A lone tyrosine stands among the glutamines, glutamates and nonpolar side chains of a helical patch on Skp, a molecular chaperone from Flavobacteriaceae. That patch is the target of an 87-residue minibinder. Nothing here is measured: structures and changes in binding alike are a model's predictions.

The target, possibly one domain of the protein: MKTFRKLLFTAFLALSVSFVSQAQEIAHINAQELVAQMPEYKTANDQLLKMRESFAKDYQQMVEEFQTKATKFQQEEQTAGDAVNQTRMQELQDLQNRVQQLELNADSELGKKQEELLKPVLEKATTAIQKVARAKGYKFVLDSTMGSGILMADGPDLMADVKKELGIN

The starting binder: MSKKDKRGNSYKDIIMQFIERLFKRVGIPDDEELEEFIEALAWASENGDDEDEEIIIEFFRKLFKKRDNFDKELLEIIIRLLLLLFR

Computed backbone of the complex, before any changes:
Amino acid sequence: MKTFRKLLFTAFLALSVSFVSQAQEIAHINAQELVAQMPEYKTANDQLLKMRESFAKDYQQMVEEFQTKATKFQQEEQTAGDAVNQTRMQELQDLQNRVQQLELNADSELGKKQEELLKPVLEKATTAIQKVARAKGYKFVLDSTMGSGILMADGPDLMADVKKELGIN
Amino acid sequence: MSKKDKRGNSYKDIIMQFIERLFKRVGIPDDEELEEFIEALAWASENGDDEDEEIIIEFFRKLFKKRDNFDKELLEIIIRLLLLLFR
């Protein structure tokens, strides 16, 4: 009777191993590489670049104004008189404050616009990844972007299927 | 002495504050670039006169030619303001 119990236990272990061996594979995709190929990302990046260039032009014009005025006011310091010099020093300080305000406003507007433009791109990428993964029966998808801490990704790569879902290539 | 009042600002103080703001905007160059920049300014302060300003700026443009145009233009303005401080 002990031999029969060993056979039942062995058969139960074999069945248990078979059920465990049906565990889901973990898929992966380089999400950064996917997003970089999306037309919506390229459009968002171009728009952000144009905003940075517009800020840079405005910033440069104000900085040139400061340099021109500072040069003139310092050259004329000995002849302008104390009251004029006090007014001119205040003018330079006001201009510096305006430059600081431009920096803060531009940093705020660029950050806000970047979130506005990139959030729907990332959501579209995530939705496409999830749709492809569900259709293929995967419950987990790892982001295999370089530097993510993943040293090896031999599981299924979803890049080709997700690109097809998004209509890329 | 009387131009550097006890309440804060001379033209040179205001100009130096603005230079520091511009350096923050350009970003700190690597230590080697910064040392070269300081050495070039020390040379210019010792050897340059007003007529040599454009020669000095052209020399600095060559040192920073790998920078994009926005950074180069800000660096040029920083150099002109620093030279103004040494007059």
């Amino acid at each position: 009777m002990k031999t029969f119990r060993k056979l039942l236990f062995t058969a139960f272990l074999a069945l248990s191993v078979s059920f465990v061996s049906q565990a889901q594979e973990i898929a992966h995709i380089n999400a950064q590489e996917l997003v970089a190929q999306m037309p919506e990302y390229k459009t968002a990046n171009d728009q952000l670049l144009k905003m940075r260039e517009s800020f840079a032009k405005d910033y440069q014009q104000m900085v040139e104004e400061f340099q021109t005025k500072a040069t003139k006011f310092q050259q004329e310091e000995q002849t302008a008189g104390d009251a004029v010099n006090q007014t001119r020093m205040q003018e330079l300080q006001d201009l510096q404050n305006r430059v600081q305000q431009l920096e803060l406003n531009a940093d705020s507007e660029l950050g806000k616009k970047q979130e506005e433009l990139l959030k729907p791109v990332l959501e579209k990428a995530t939705t496409a990844i999830q749709k492809v993964a569900r259709a293929k029966g995967y419950k987990f998808v790892l982001d295999s972007t370089m530097g993510s801490g993943i040293l090896m990704a031999d599981g299924p790569d979803l890049m080709a299927d997700v690109k097809k879902e998004l209509g890329i290539n | 002495m009387s131009k550097k009042d006890k309440r804060g600002n001379s033209y040179k103080d205001i100009i130096m504050q603005f230079i520091e703001r511009l350096f923050k905007r350009v970003g700190i160059p690597d230590d080697e670039e910064l040392e070269e920049f300081i050495e070039a300014l020390a040379w210019a302060s010792e050897n340059g006169d007003d007529e040599d300003e454009e020669i000095i700026i052209e020399f600095f443009r060559k040192l920073f030619k790998k920078r994009d145009n926005f950074d180069k233009e800000l660096l040029e303005i920083i150099i002109r303001l620093l030279l103004l401080l040494f007059r």

The binder meets Skp with its first and fourth helices. All substitutions are in the binder, and each mutant is built on and compared with the best design so far, initially the starting one.

Q: Binder Phe18 lies against target Val63, Phe66, Gln96 and Val99, while Glu73 hydrogen-bonds to target Gln60 and Ser10 grazes target Met89. What do Ser10→Thr, Phe18→Leu and Glu73→Lys do?

A: Computed binding holds about level, and the starting design stays. Leu18 packs against only target Phe66, but Lys73 forms a salt bridge with target Glu64, which may compensate.

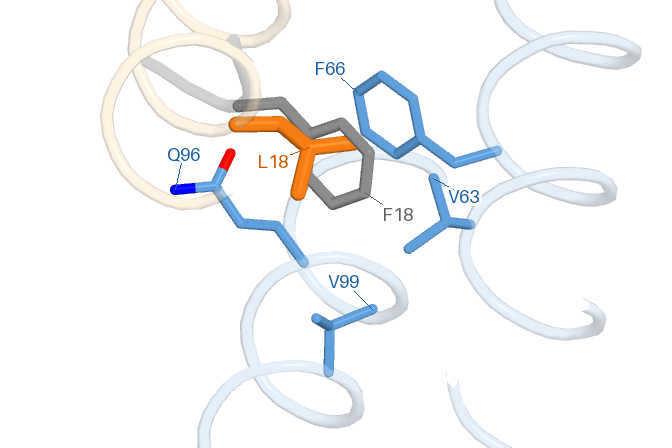
Phe18→Leu, old side chain gray and new orange, with target Val63, Phe66, Gln96 and Val99 in blue. Each close-up shows one of several predicted models, with close polar atoms joined by dashes; the text follows the consensus of the predictions, so the two can differ.

Q: On the fourth helix, Leu74 touches target Tyr59 and Val63, and Leu81 target Gln67. What follows Leu74→Phe and Leu81→Gln, with Phe18→Ala?

A: Computed binding goes down sharply. Neither Ala18 nor Phe74 reaches target Val63, and Ala18 also misses Val99, so thinner nonpolar packing is a plausible cause.

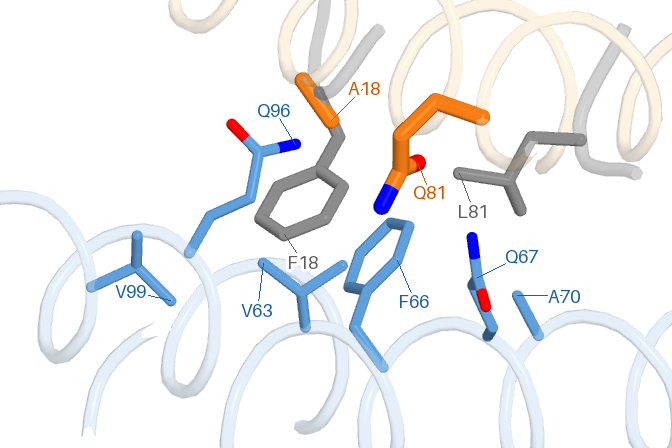
Phe18→Ala and Leu81→Gln beside target Val63, Phe66, Gln67 and Val99.

Q: First-helix Arg25 rests on target Tyr59 and pairs with Asp107; binder Asp13, Val26 and Asp71 make no lasting contact. How do Asp13→Gly, Arg25→Tyr, Val26→Leu and Asp71→Ser fare?

A: Computed binding goes up, and all four are carried forward. Tyr25 gives up the salt bridge and lies against target Tyr59 and Glu103, while Ser71 hydrogen-bonds to target Gln60. Either may help, as may shedding two negative charges near an acidic surface.

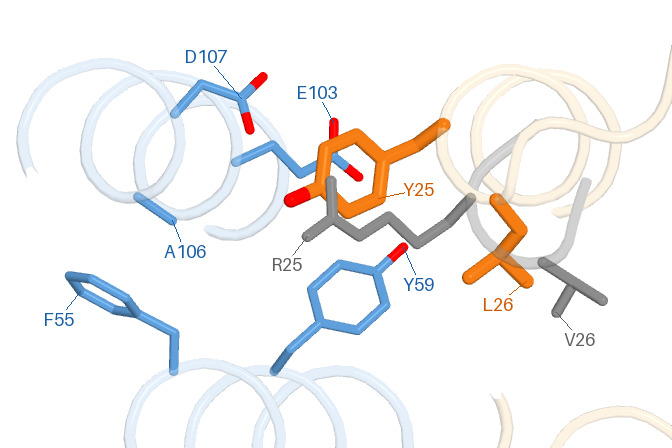
Arg25→Tyr and Val26→Leu near target Tyr59, Glu103 and Asp107.

Q: Binder Ile14 contacts target Phe66, Met89 and Gln93, Leu22 covers target Tyr59 and Val63, and Glu73 brushes target Gln60. What comes of Ile14→Leu, Leu22→Lys and Glu73→Lys?

A: This mutant's computed binding goes down. Lys22 pairs with target Glu103 but leaves Val63, and Leu14 leaves target Phe66. The salt bridge probably cannot repay the lost hydrophobic contact.

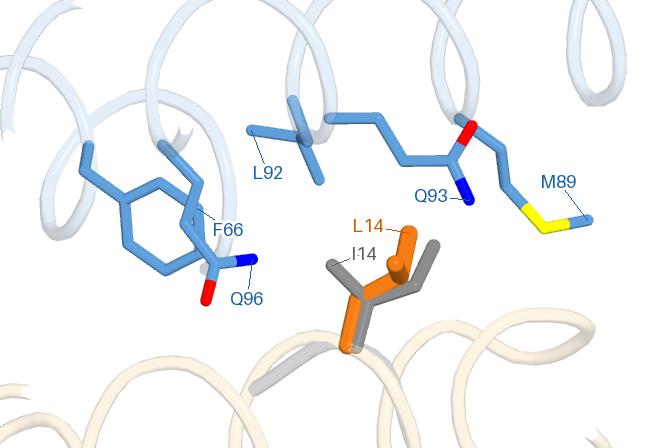
Ile14→Leu among target Phe66, Met89, Leu92 and Gln93.

Q: With loop residue Ser10 skimming target Met89, Phe18 reaching from target Val63 to Val99, and Leu81 on target Phe66 and Gln67, what do Ser10→Lys, Phe18→Trp and Leu81→Ser bring?

A: They send computed binding down. Trp18 keeps the old ring's partners and Lys10 pairs with target Asp82, but Ser81 hardly reaches Skp and Ile14 loses target Phe66 and Met89. Looser packing may be responsible.

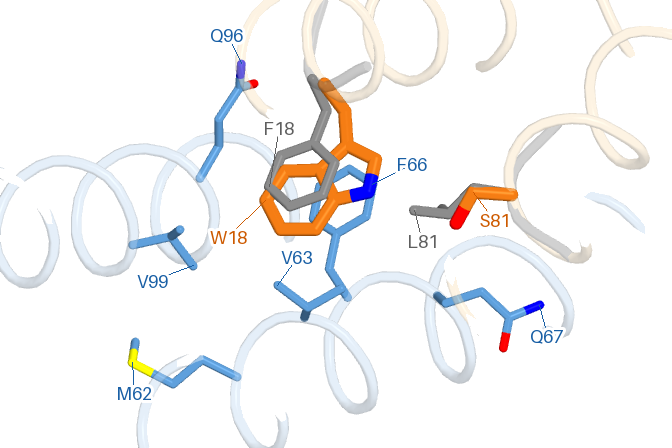
Phe18→Trp and Leu81→Ser with target Val63, Phe66, Gln67 and Gln96.

Q: First-helix Tyr11 nestles among target residues including Phe73, Glu77 and Met89, hydrogen-bonding to Asn85. Binder Lys12 and Leu26 touch Skp lightly, and Leu81 meets target Phe66 and Gln67. What about Tyr11→Trp, Lys12→Ala, Leu26→Ile and Leu81→Phe?

A: Computed binding falls steeply. Trp11 hydrogen-bonds to target Glu77 instead, and Phe81 reaches target Ala70 as Leu84 loses it. Most contacts survive, so they do not explain so large a drop.

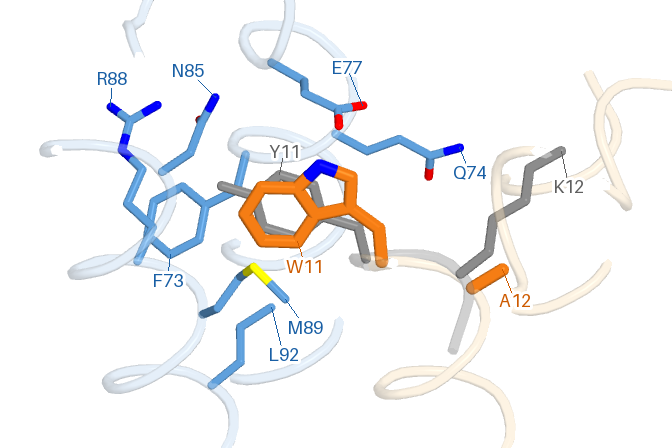
Tyr11→Trp and Lys12→Ala beside target Phe73, Gln74, Glu77 and Asn85.

Q: Binder Gln17 grazes target Gln96, Leu84 sits on target Ala70 and Thr71, and Tyr11 fills the patch around target Phe73. What happens with Tyr11→Asn, Gln17→His and Leu84→Tyr?

A: Computed binding goes far down. The binder shifts, and although His17 hydrogen-bonds to target Glu103, Asn11 makes only glancing contact. A small polar side chain may be unable to anchor this end.

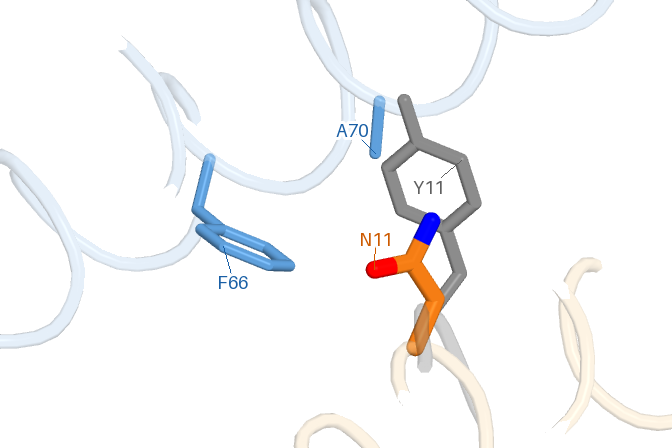
Tyr11→Asn near target Phe66 and Ala70, with the old binder laid onto the new pose.

Q: Binder Ile15 touches target Ala70, Tyr25 target Tyr59 and Glu103, and Arg80 target Gln67, while Leu26 skims target Tyr59. Where do Ile15→Leu, Tyr25→Lys, Leu26→Val and Arg80→Leu lead?

A: Computed binding goes down. Lys25 retains only target Tyr59, and the other three new side chains make little or no contact, so small losses probably add up.

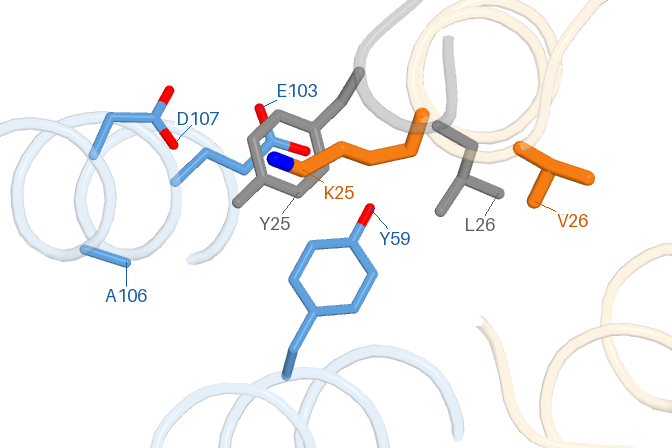
Tyr25→Lys and Leu26→Val near target Tyr59 and Glu103.

Q: Suppose Tyr25→Phe, beside target Tyr59, joins Leu74→Met, Arg80→Lys and Leu84→Thr, whose old side chains rest on target Val63, Gln67 and Thr71 respectively. What results?

A: Computed binding is essentially unchanged, and none is kept. Phe25 and Lys80 preserve their contacts, Met74 spreads further, and Thr84 hydrogen-bonds to target Thr71. The hydroxyl of Tyr25 appears dispensable.

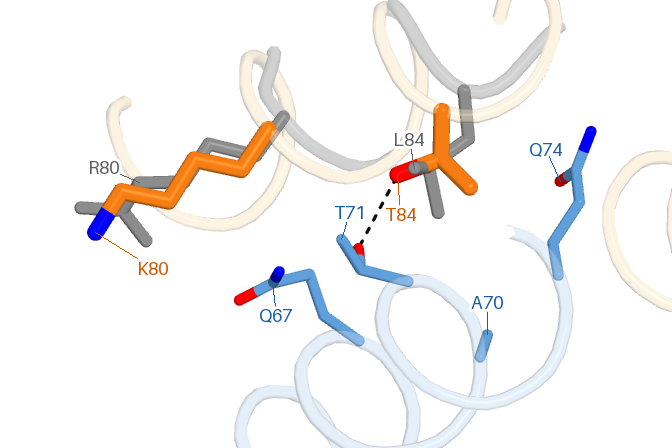
Leu84→Thr and Arg80→Lys along target Gln67, Ala70, Thr71 and Gln74.

Q: Binder Phe18 faces target Phe66 and its neighbours, Tyr25 target Tyr59 and Glu103, and Arg80 target Gln67. How do Phe18→Tyr, Tyr25→His and Arg80→Asp compare?

A: Computed binding barely moves, so the best design so far stands. All three keep their partners, suggesting that similar rings serve at 18 and 25 and that charge matters little at 80.

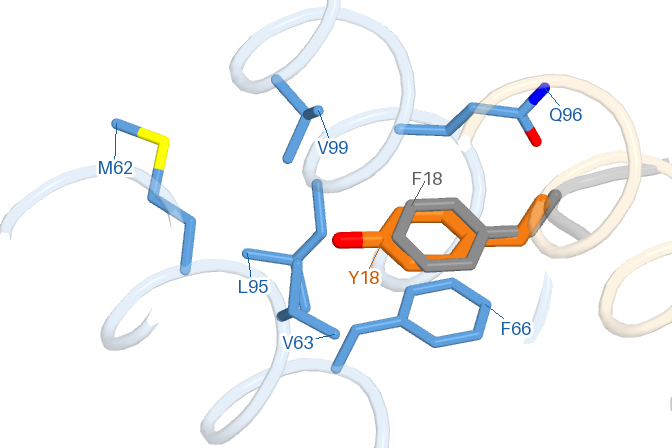
Phe18→Tyr among target Val63, Phe66, Gln96 and Val99.

Q: Binder Tyr11 still spans target Phe73 to Leu92 and bonds to Asn85, Glu73 brushes target Gln60, and Arg80 leans on target Gln67. What do Tyr11→Ile, Glu73→Arg and Arg80→Lys do?

A: Up goes computed binding, and all three join the best design so far. Ile11 loses the hydrogen bond but holds target Phe73, Gln74, Glu77 and Met89. Arg73 settles against target Gln60, and Lys12 against target Gln74. Compact packing or added positive charge could explain the gain; neither is tested alone.

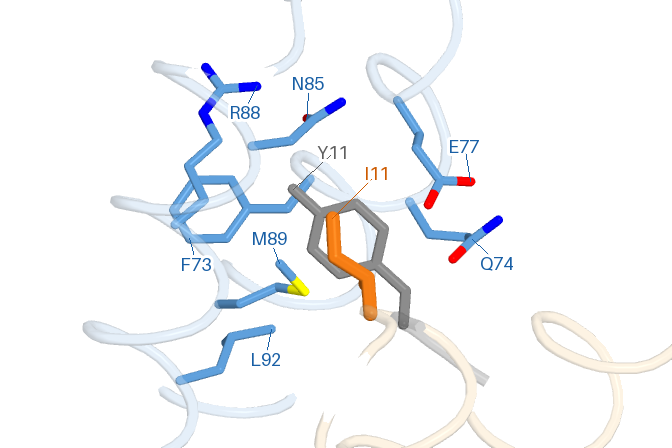
Tyr11→Ile with target Phe73, Gln74, Glu77, Asn85 and Met89.

Q: Fourth-helix Phe70 covers target Ala56, Tyr59 and Gln60, Leu84 meets target Thr71 and Gln74, and Tyr25 flanks target Tyr59. What follows Tyr25→Phe, Phe70→Ile and Leu84→Pro?

A: Computed binding drops. Ile70 loses its hold on Skp, and Pro84, a poor helix former, scarcely touches it. These are the likelier causes, since Phe25 adds target Phe55 and is tolerated in an earlier mutant.

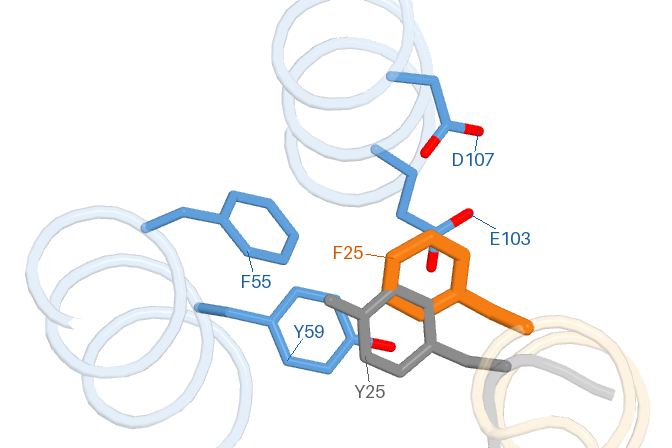
Tyr25→Phe beside target Phe55, Tyr59 and Glu103.

Q: First-helix Arg21 hydrogen-bonds to target Gln100 and forms a salt bridge with Glu103. Binder Gln17 skims target Gln93 and Gln96, Leu74 covers target Tyr59 and Val63, and Leu84 target Thr71 and Gln74. What of Gln17→Glu, Arg21→Tyr, Leu74→Gln and Leu84→Phe?

A: Computed binding goes down a long way. Tyr21 hydrogen-bonds to target Glu103 but offers no opposite charge, and the binder's new Gln74 misses target Val63. Both losses may contribute.

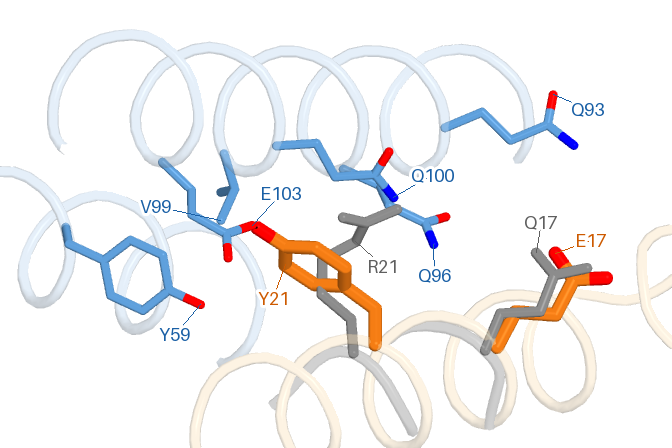
Arg21→Tyr and Gln17→Glu near target Gln96, Gln100 and Glu103.

Q: Along the first helix, Ile15 touches target Ala70, Gln17 grazes target Gln96, Phe18 sits on target Phe66, and Arg21 pairs with target Glu103. How do Ile15→Asn, Gln17→Glu, Phe18→Tyr and Arg21→Lys fare?

A: A large fall in computed binding results. The binder docks differently, with Tyr18 at target Gln60 and Lys21 just reaching target Gln67. Because Tyr18 is tolerated earlier, suspicion falls on the other substitutions or the combination.

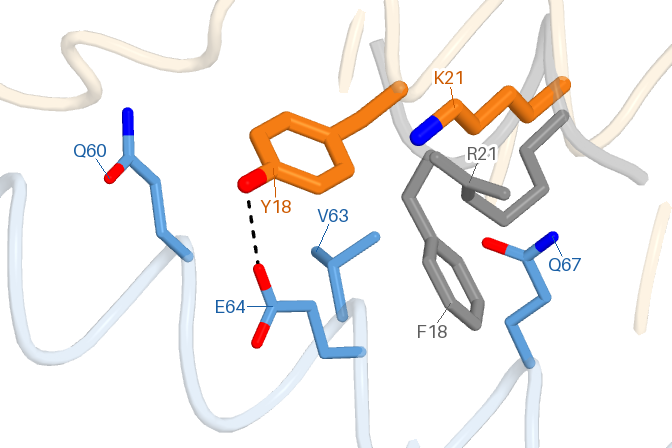
Phe18→Tyr and Arg21→Lys near target Gln60 and Gln67, with the old binder laid onto the new pose.

Q: Binder Leu22 and Leu74 share target Tyr59 and Val63, and Arg21 holds target Gln100 and Glu103. What is the effect of Arg21→Ile, Leu22→Phe and Leu74→Met?

A: Together they take computed binding down. Ile21 makes neither the hydrogen bond nor the salt bridge, and Phe22 loses target Val63. These probably matter more than Met74, which keeps its partners.

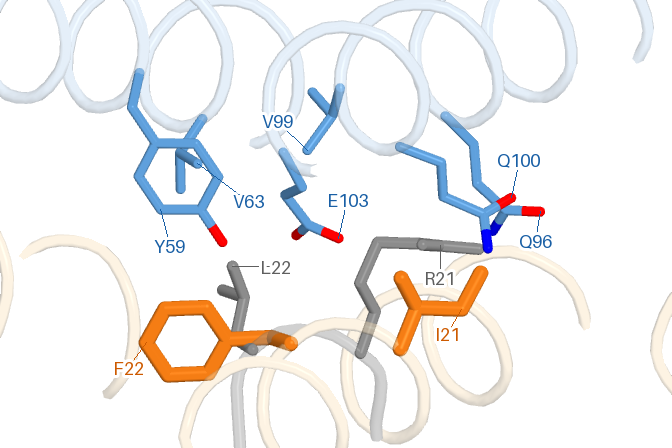
Arg21→Ile and Leu22→Phe with target Tyr59, Val63, Gln100 and Glu103.

Q: Binder Ile11 lies against target Phe73 and Met89, Arg21 against target Glu103, and Arg73 against target Gln60. What do Ile11→Val, Arg21→Pro and Arg73→Gln produce?

A: Computed binding plunges. The model cannot place the binder reliably, so no contacts can be read. Proline may disrupt the first helix as well as removing arginine's charge.

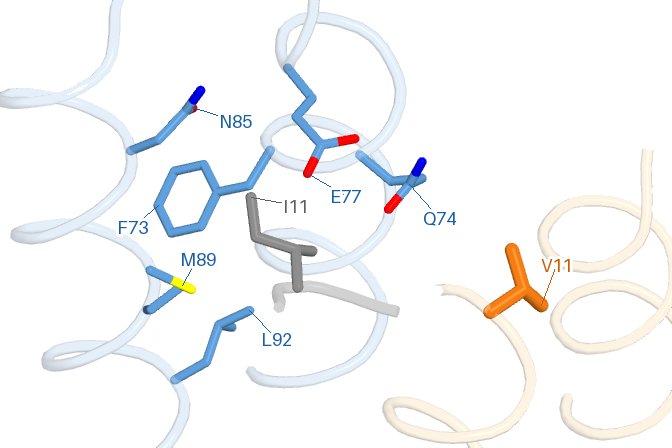
Ile11→Val near target Phe73, Glu77 and Met89, with the mutant laid onto the earlier design's pose.

The best design overall is predicted to bind better than the start and carries Tyr11→Ile, Asp13→Gly, Arg25→Tyr, Val26→Leu, Asp71→Ser, Glu73→Arg and Arg80→Lys.

Its sequence: MSKKDKRGNSIKGIIMQFIERLFKYLGIPDDEELEEFIEALAWASENGDDEDEEIIIEFFRKLFKKRDNFSKRLLEIIIKLLLLLFR

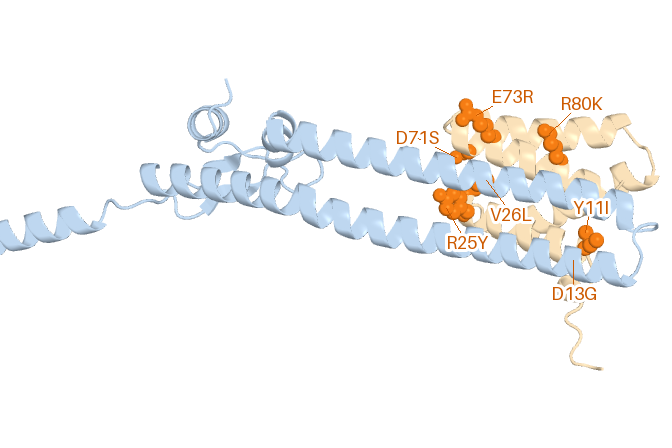
The final complex, with the target pale blue, the binder pale orange and side chains that differ from the start as orange spheres.

Since substitutions always come in groups, each position's preference is an inference. The predictions favor a nonpolar stripe on the binder's first helix: Ile11 at target Phe73 and Met89, Ile14 at target Phe66, Ile15 at target Ala70, a phenylalanine-sized side chain at 18, and Leu22 at target Tyr59 and Val63. Beside it, they favor Arg21 for target Gln100 and Glu103, and a ring at 25 against target Tyr59.

On the fourth helix, they favor hydrophobic Phe70, leucine or methionine at 74, and Leu81, alongside the untested Ile77. Arginine suits position 73, position 80 accepts either charge, and 84 takes leucine or threonine. They argue against tryptophan or asparagine at 11, alanine at 18, large rings at 81 or 84, polar replacements at 15, 22, 74 or 81, losing Arg21, and proline in either contacting helix.